# A nanobody against a maleylpyruvate isomerase family protein

The target is a maleylpyruvate isomerase family protein from a Chloroflexota bacterium.

Target sequence: MGSRAESLADKFEQAVAEFASTIERIPDEKWSAKGGSEGWTVAGVAQHVSGQFPLEMQYITAAAESKPMPSYSWDDINGMNESRAEKNSSASKADVLRELHEGAASTAAYVRGLSDEQLERTAALALAGGASVSAQQLIEGGVLIDHVLGHMKSLPS

Starting nanobody, numbered sequentially rather than by an antibody scheme: QVQLVESGGGLVQAGGSLRLSCAASGSTFSYYSMGWYRQAPGKQRDFLAVISFSGFTIYADSVKGRFTISRDNAKNTAYLQMNSLKVEDTAVYYCAAGFIFTDAKLYWGQGTQVTVSS

This is the structural model for those sequences.
Amino acid sequence: MGSRAESLADKFEQAVAEFASTIERIPDEKWSAKGGSEGWTVAGVAQHVSGQFPLEMQYITAAAESKPMPSYSWDDINGMNESRAEKNSSASKADVLRELHEGAASTAAYVRGLSDEQLERTAALALAGGASVSAQQLIEGGVLIDHVLGHMKSLPS
Amino acid sequence: QVQLVESGGGLVQAGGSLRLSCAASGSTFSYYSMGWYRQAPGKQRDFLAVISFSGFTIYADSVKGRFTISRDNAKNTAYLQMNSLKVEDTAVYYCAAGFIFTDAKLYWGQGTQVTVSS
Repeated sequence: MGSRAESLADKFEQAVAEFASTIERIPDEKWSAKGGSEGWTVAGVAQHVSGQFPLEMQYITAAAESKPMPSYSWDDINGMNESRAEKNSSASKADVLRELHEGAASTAAYVRGLSDEQLERTAALALAGGASVSAQQLIEGGVLIDHVLGHMKSLPS
Repeated sequence: QVQLVESGGGLVQAGGSLRLSCAASGSTFSYYSMGWYRQAPGKQRDFLAVISFSGFTIYADSVKGRFTISRDNAKNTAYLQMNSLKVEDTAVYYCAAGFIFTDAKLYWGQGTQVTVSS
């Protein structure tokens, strides 16, 4: 409920709006072609972003609510991402946009409701050798805002 | 594609300092997280530090307080300042770029050797 949570949620919503606009501008002939930096189709990269919010929320809620972080290995993350990208290599632009907006709305609502204390809470991140990471760090730079913006820049324009 | 080239490694006495650089070429550097890892012979590659596009940092406990990660987006370069070096810091140091904690698809540099002598 603090001004920090509002600012983070607004920043996330802005990133999502920019991502959606980028997707809408991608020509149909590029959408189903390989062109993302991951070796996936453009559709697969876009769906990776729109469908990742549940996993990202596991990390964020773990920190904000002082719960154990997910302990996925690098191989687990790779496997899940490759499998979903293959399954969604021909995902429609409309489905991706719908999933993006629905996932972003619920995620932004959660972030907006966080107190300053919750934003400062930490949990150990196995992929960082057990280093403590705060909920604010995860939201801003770890798993949420930077993730959307980074993949947006990897898409054809 | 992103290409990463590490530099700044070398031989240093214990207690000394080194600054590693990772020059990136290709698109989207300013939106990637940049990380440093190291690998000693016969060991797994260990996480050291990461810095995101927005500037947040995470450090492994073993180097917190001695190592500082930074980035200069205008130069497409990330840095690792290593102070108070110990013999156990001897390793090949690797730069990585990508979305290090939610996407395991990382771009890696070739590595630069750091050797700390007693």

Every structure and every verdict on binding here comes from computation rather than measurement.

## CDR2 and its neighbouring loops

Q: In trial 1, if Ser52Thr is the only difference from the starting nanobody, does predicted binding remain the same?

A: Yes, it remains about the same. In CDR2, threonine rests against target Gly141 and hydrogen bonds to target Asp146, just as serine does. Both have a small side chain with a hydroxyl, which probably makes them interchangeable here. The starting design stays.

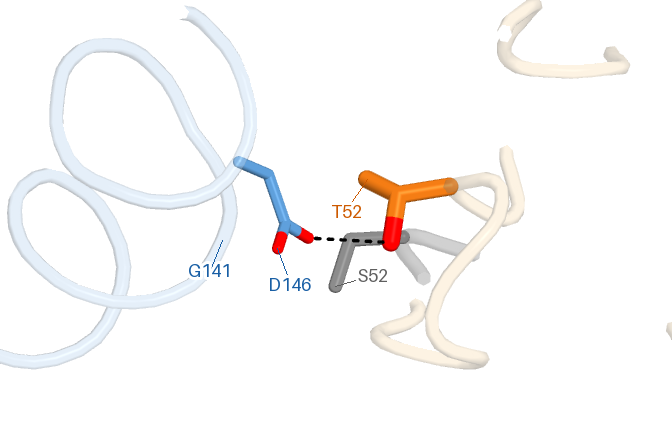
Ser52Thr beside target Gly141 and Asp146, with the old side chain gray, the new one orange and target residues blue. The close-ups each come from a single predicted structure, whose polar contacts are dashed; the discussion ignores those that don't recur across predictions.

Q: Is the trial 2 variant, with Phe53Ser, Phe99Met and Leu106Arg, a gain, a loss or neutral for predicted binding?

A: Neutral, and the swaps are not kept. Ser53 only grazes target Asp146. Met99 keeps the old ring's contact with target Gly150 but loses His147 and His151, and Arg106 gives up leucine's contact with target Trp74. The contacts do not explain why this thinner interface fares about as well.

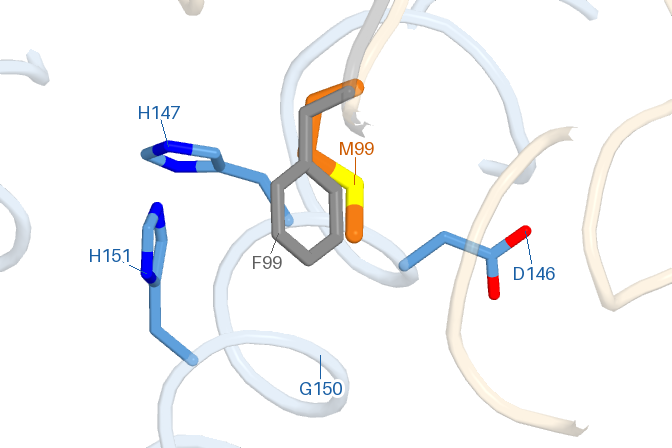
Phe99Met with target Asp146, His147, Gly150 and His151.

Q: In trial 3, are Ser33His and Phe53Leu a gain or a loss for predicted binding?

A: Neither one, so the starting design stays. In CDR1, His33 hydrogen bonds to the backbone of target Gly141, whereas serine has no lasting contact. Leu53 lies against target Asp146 as phenylalanine does. An added hydrogen bond need not improve a design.

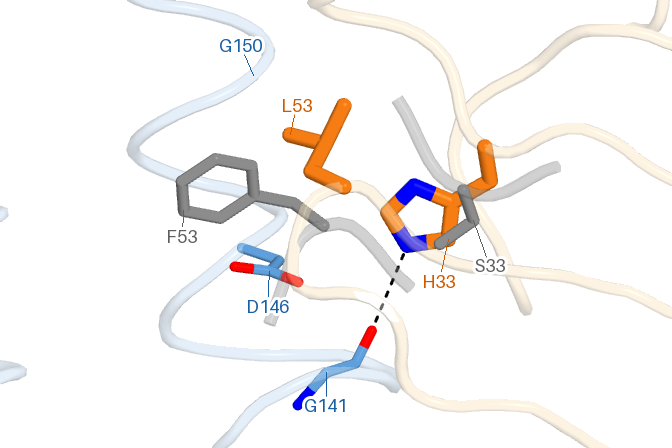
Phe53Leu and Ser33His near target Gly141, Asp146 and Gly150.

## CDR3 and its surroundings

Q: In trial 4, if Asp103Leu is the only change, does predicted binding remain the same?

A: Yes, roughly, and the swap is not kept. Asp103 hydrogen bonds to target His48, His147 and His151. Leucine's side chain cannot make those bonds, and its backbone bonds to target Asn81 instead. Binder Thr102 also loses contact with target Gln52 and Val143. The contacts leave the unchanged outcome unexplained.

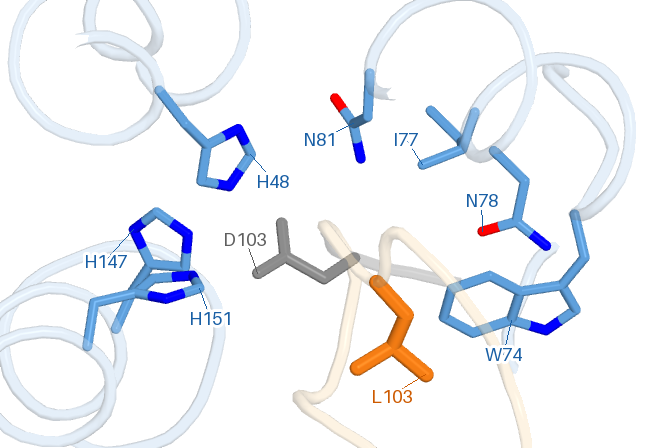
Asp103Leu among target His48, Asn81, His147 and His151.

Q: Is the trial 5 variant, with Phe53Ile and Ile100Val, a gain, a loss or neutral?

A: A predicted gain, and both swaps are carried forward. Ile53 keeps contact with target Asp146 and adds Leu149, a suitable nonpolar partner. Ile100 only brushes target Trp74, but Val100 settles against target Gly142, Val143, Asp146 and His147, while binder Phe101 gains a backbone-to-backbone hydrogen bond with Gly142. Binder Tyr31 trades contact with target Gly150 for a bond to the Lys153 backbone. The shorter valine may let CDR3 seat more closely, though this trial cannot divide the credit.

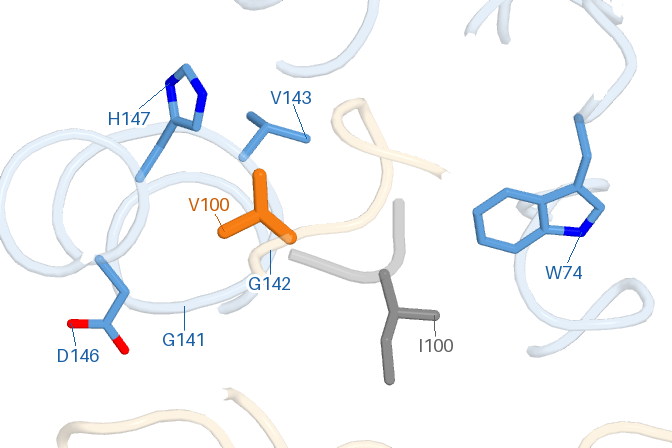
Ile100Val with target Trp74, Gly142, Val143, Asp146 and His147.

Q: In trial 6, are Ser52Gln, Ser54Arg and Val100Thr a gain or a loss for binding?

A: A predicted loss, so none is kept. Both serines hydrogen bond to target Asp146, and neither replacement does. Gln52 lies against target Gly141, while Arg54 forms a salt bridge with target Glu140 but sits near the like charge of target Lys11. Thr100 retains valine's contacts except Asp146. Letting go of that aspartate is a plausible cause, although no swap is isolated.

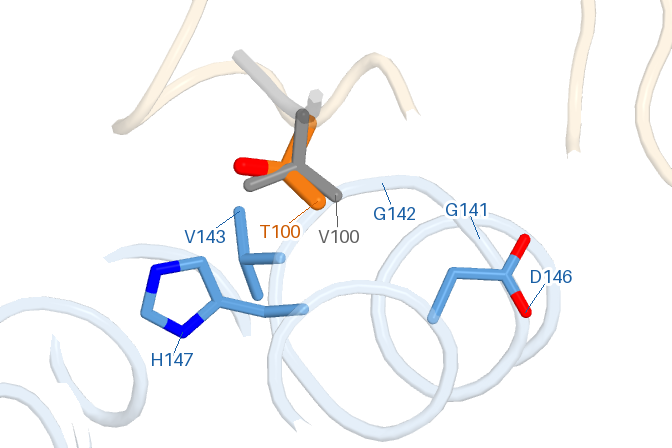
Val100Thr with target Gly142, Val143, Asp146 and His147.

Q: In trial 7, if Ala104Ser is the only difference from the best design so far, does binding remain the same?

A: No, it is predicted to increase, and Ser104 is carried forward. Alanine rests against target Trp74 and Ile77, whereas serine hydrogen bonds through its backbone to target Asn78. Since the bond does not use the new hydroxyl, the benefit may come from how the loop sits.

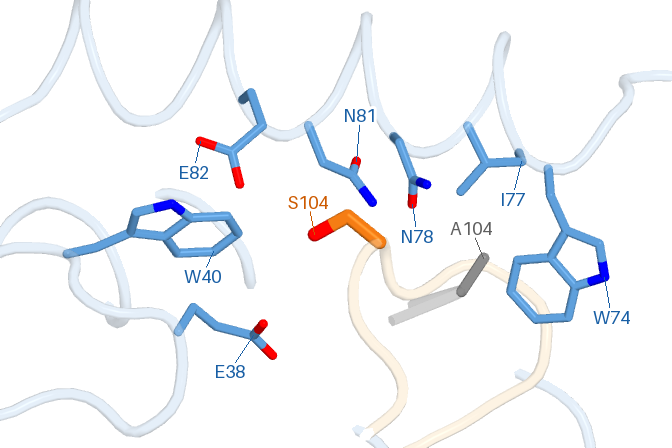
Ala104Ser near target Trp74, Ile77 and Asn78.

Q: Is the trial 8 variant, with Asp103Pro, Ser104His and Tyr107His, a gain, a loss or neutral?

A: A large predicted loss, and the swaps are dropped. Pro103 leaves the target histidines for Trp74, Ile77 and Asn81. His104 takes over bonds to target His48 and His151 but gives up Asn78, and His107 lacks tyrosine's bond to the target Ser37 backbone. Binder Val100 also loses most of its packing, suggesting that CDR3 rearranges unfavorably.

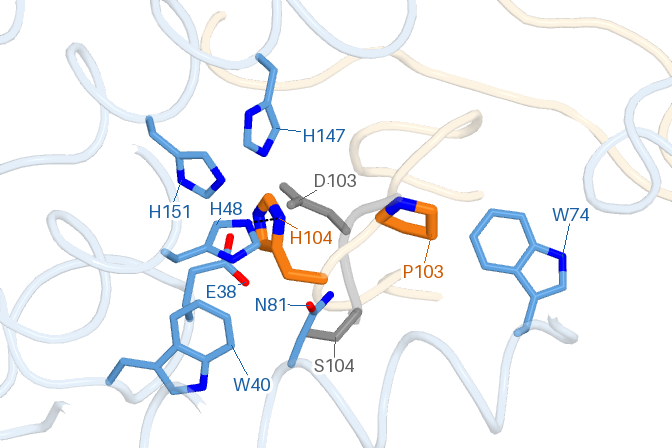
Asp103Pro and Ser104His among target His48, Trp74, Asn81, His147 and His151.

Q: In trial 9, is Ser104Gly a gain or a loss for predicted binding?

A: Neither one, so Ser104 stays. Glycine makes the same backbone hydrogen bond to target Asn78 without any side chain. This supports the inference that backbone placement matters more here than serine's hydroxyl.

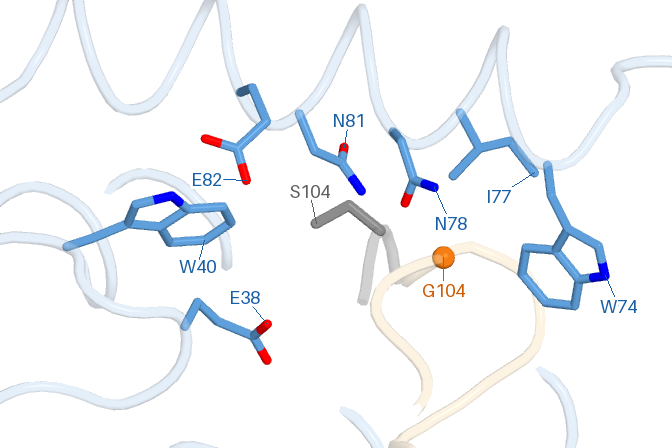
Ser104Gly near target Trp74, Ile77, Asn78 and Asn81.

Q: In trial 10, with Val100Ile, Thr102Ile and Ser104Gly as the only changes, does binding remain the same?

A: No, it is predicted to fall sharply, and the swaps are discarded. Ile100 leaves valine's site and merely skims target Trp74. Ile102 gains packing around target Glu56, Val143 and His147 but loses the backbone bond to Gln52. Gly104 makes no bond to target Asn78 this time, and binder Phe101 loses its bond to target Gly142. Glycine alone is tolerated, so the isoleucines or the combination are the likelier cause.

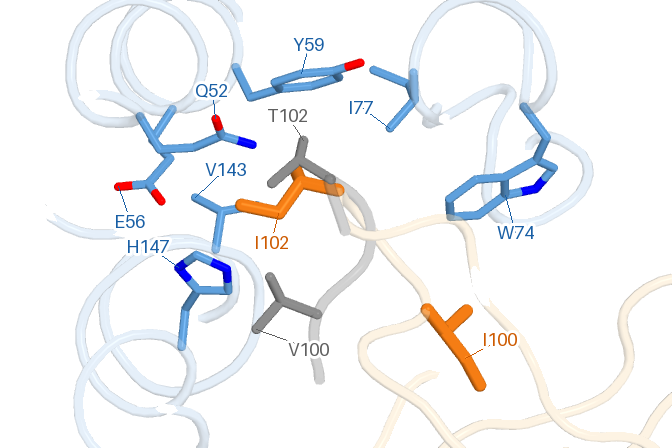
Thr102Ile and Val100Ile with target Gln52, Glu56, Tyr59, Trp74, Val143 and His147.

## CDR2 at target Asp146

Q: Is the trial 11 variant, Ile53Phe, a gain, a loss or neutral?

A: A predicted loss, so Ile53 stays. Phenylalanine touches more of the target, adding Gly150 and Lys153 to Asp146 and Leu149, but binder Ser54 loses its backbone hydrogen bond to Asp146. The ring may nudge CDR2 out of position. This reversal suggests that Ile53 contributes to the gain in trial 5.

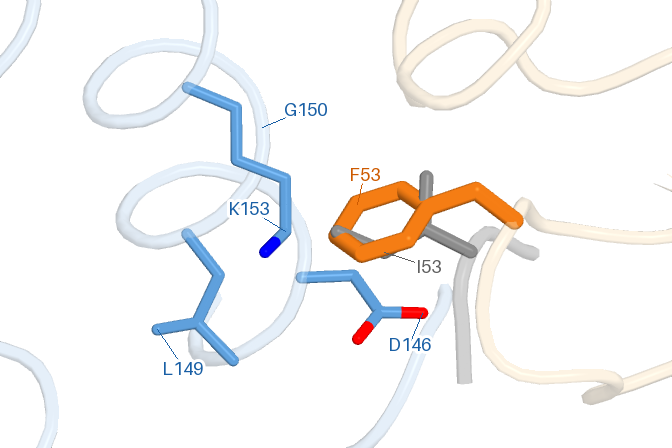
Ile53Phe with target Asp146, Leu149, Gly150 and Lys153.

Q: In trial 12, is Ser52Asn a gain or a loss for binding?

A: A large predicted loss, so Ser52 stays. Asparagine still hydrogen bonds to target Asp146, but it leaves Gly141, and binder Ser54 loses its backbone and side-chain bonds to Asp146. Given that threonine is tolerated earlier, the longer amide probably disturbs the neighbouring serine's approach to the aspartate.

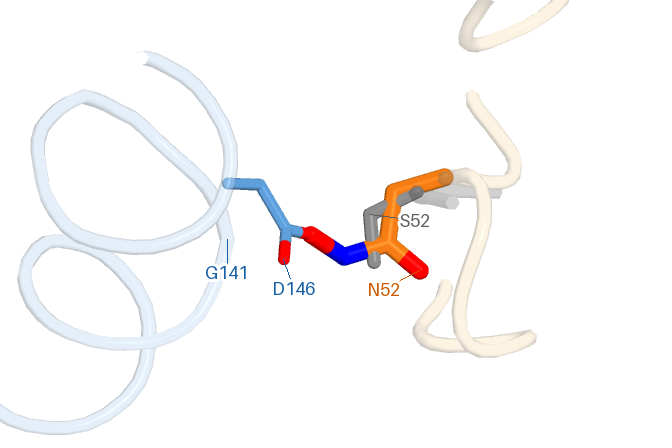
Ser52Asn beside target Gly141 and Asp146.

## Across the three loops

Q: In trial 13, with Tyr31Phe, Phe101Trp and Asp103Tyr as the only changes, does binding remain the same?

A: No, it is predicted to decrease greatly, and none is kept. Phe31 retains target Lys153 but loses Ser154. Trp101 shifts from target Leu127 and Ala128 toward Val133 and Gly141, losing the backbone bond with Gly142. Tyr103 leaves the target histidines for Glu56, Ile77 and Val143. The extra bulk may displace CDR3, but no single swap can be blamed.

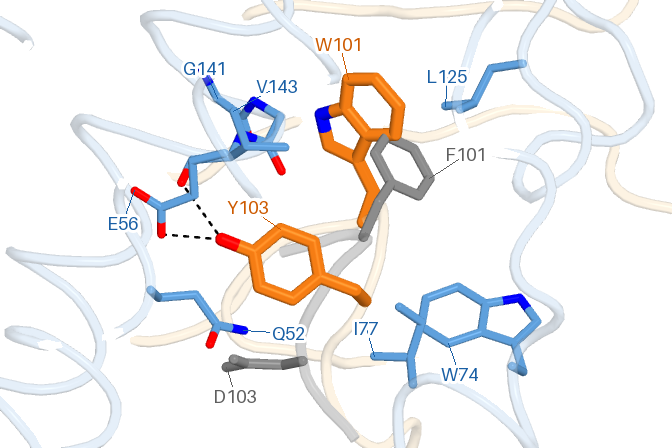
Asp103Tyr and Phe101Trp with target Glu56, Ile77, Leu125, Gly141, Gly142 and Val143.

Q: Is the trial 14 variant, Asp103Asn, a gain, a loss or neutral?

A: A large predicted loss, so Asp103 stays. Asparagine is similar in size but uncharged, and the bonds to target His48, His147 and His151 disappear. Binder Val100 loses target His147, and binder Phe101 loses target Ala128 and its bond with Gly142. Yet leucine also gives up the histidines in trial 4, with no clear cost. That design lacks Val100 and Ser104, so the carboxylate may matter chiefly once CDR3 sits as it does now.

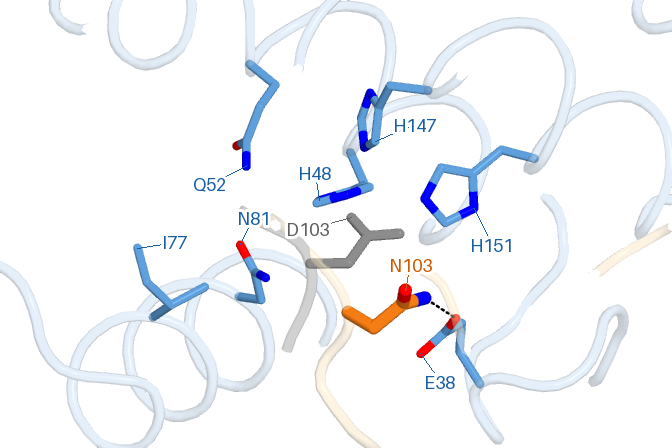
Asp103Asn among target Glu38, His48, Asn81, His147 and His151.

Q: In trial 15, are Tyr31Asn, Ile53Phe and Val100Ile a gain or a loss for binding?

A: A large predicted loss, and all are dropped. Asn31 keeps target Lys153 but not Ser154. With Phe53, binder Ser54 again loses its backbone bond to target Asp146, and Ile100 again fails to fill valine's site by target Val143 and His147. Phe53 is unfavorable on its own, and Ile100 plausibly adds to the cost.

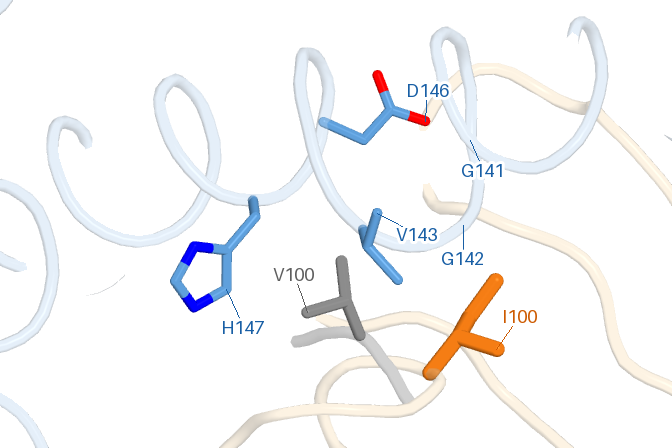
Val100Ile with target Gly142, Val143, Asp146 and His147.

Q: In trial 16, with Ile53Tyr, Phe99Ser and Asp103Ser as the only changes, does binding remain the same?

A: No, it is predicted to drop steeply, and the best design so far stands. Tyr53 hardly meets target Asp146, and binder Ser54 loses its bonds there. Ser99 bonds to the target Gly142 backbone but forfeits the ring's packing against Ser37, Gly150, His151 and Ser154. Ser103 makes no bonds to the target histidines. Disturbing CDR2 and CDR3 together probably accounts for the drop.

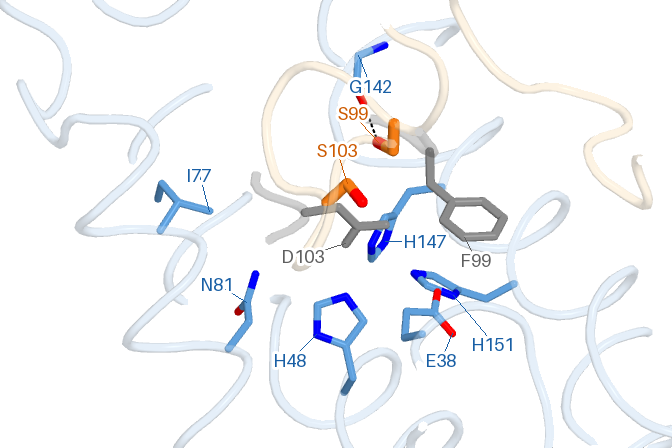
Asp103Ser and Phe99Ser with target His48, Gly142, His147 and His151.

Q: Is the trial 17 variant, with Tyr31Ser, Tyr32Phe and Phe56Val, a gain, a loss or neutral?

A: A large predicted gain, and all three swaps are kept. Ser31 lies against target Gly150 and Lys153, where tyrosine meets Lys153 and Ser154. Either ring at binder position 32 only grazes target Ser37. Val56 keeps target Gln137 and adds Glu140 and Gly141. Smaller side chains may let CDR1 and CDR2 approach more closely, but these modest changes do not fully explain so large a gain, and no swap is isolated.

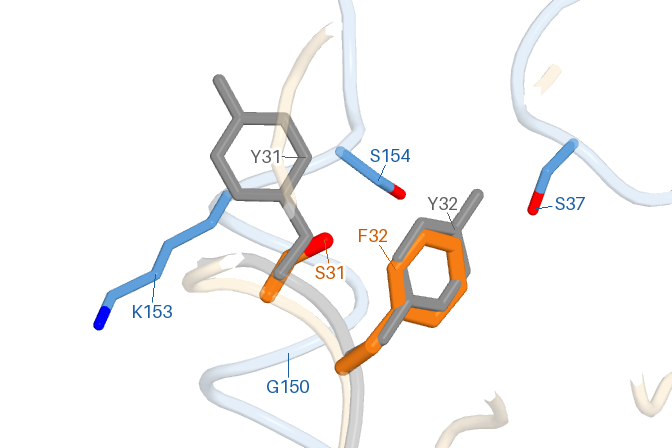
Tyr31Ser and Tyr32Phe near target Ser37, Gly150, Lys153 and Ser154.

## The whole interface

The best design overall comes from trial 17 and carries Tyr31Ser, Tyr32Phe, Phe53Ile, Phe56Val, Ile100Val and Ala104Ser. It is predicted to bind far better than the starting nanobody, and its interface is modelled with confidence.

Final sequence: QVQLVESGGGLVQAGGSLRLSCAASGSTFSSFSMGWYRQAPGKQRDFLAVISISGVTIYADSVKGRFTISRDNAKNTAYLQMNSLKVEDTAVYYCAAGFVFTDSKLYWGQGTQVTVSS

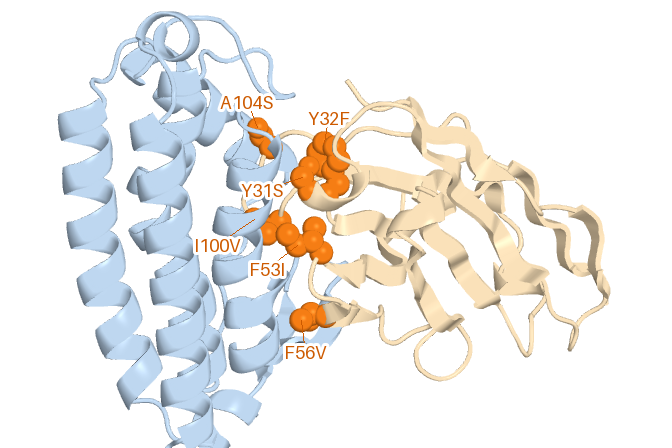
The final complex, with the target pale blue, the binder pale orange and side chains that differ from the start as orange spheres.

In CDR2, the predictions favor small hydroxyl side chains at binder positions 52 and 54, bonding to target Asp146, with Ile53 between them against target Leu149. Compact Ser31 and Val56 are favored as a set with Phe32.

In CDR3, they favor Val100 against target Gly142, Val143 and His147, along with Asp103 bonding to the target histidines. Position 104 suits serine or glycine near target Asn78. Binder Phe99 covers target Gly150 and His151, binder Phe101 meets nonpolar target Leu125, Leu127 and Ala128, and the binder Thr102 backbone bonds to target Gln52 and Asn81, though none of these three is tested alone.

With the loops arranged this way, the predictions argue against asparagine at 52 or 103 and phenylalanine at 53. Combined swaps also caution against isoleucine at 100 and bulkier residues from 101 to 104. Extra contacts tend not to help when they cost a neighbouring residue its hydrogen bonds to target Asp146 or Gly142.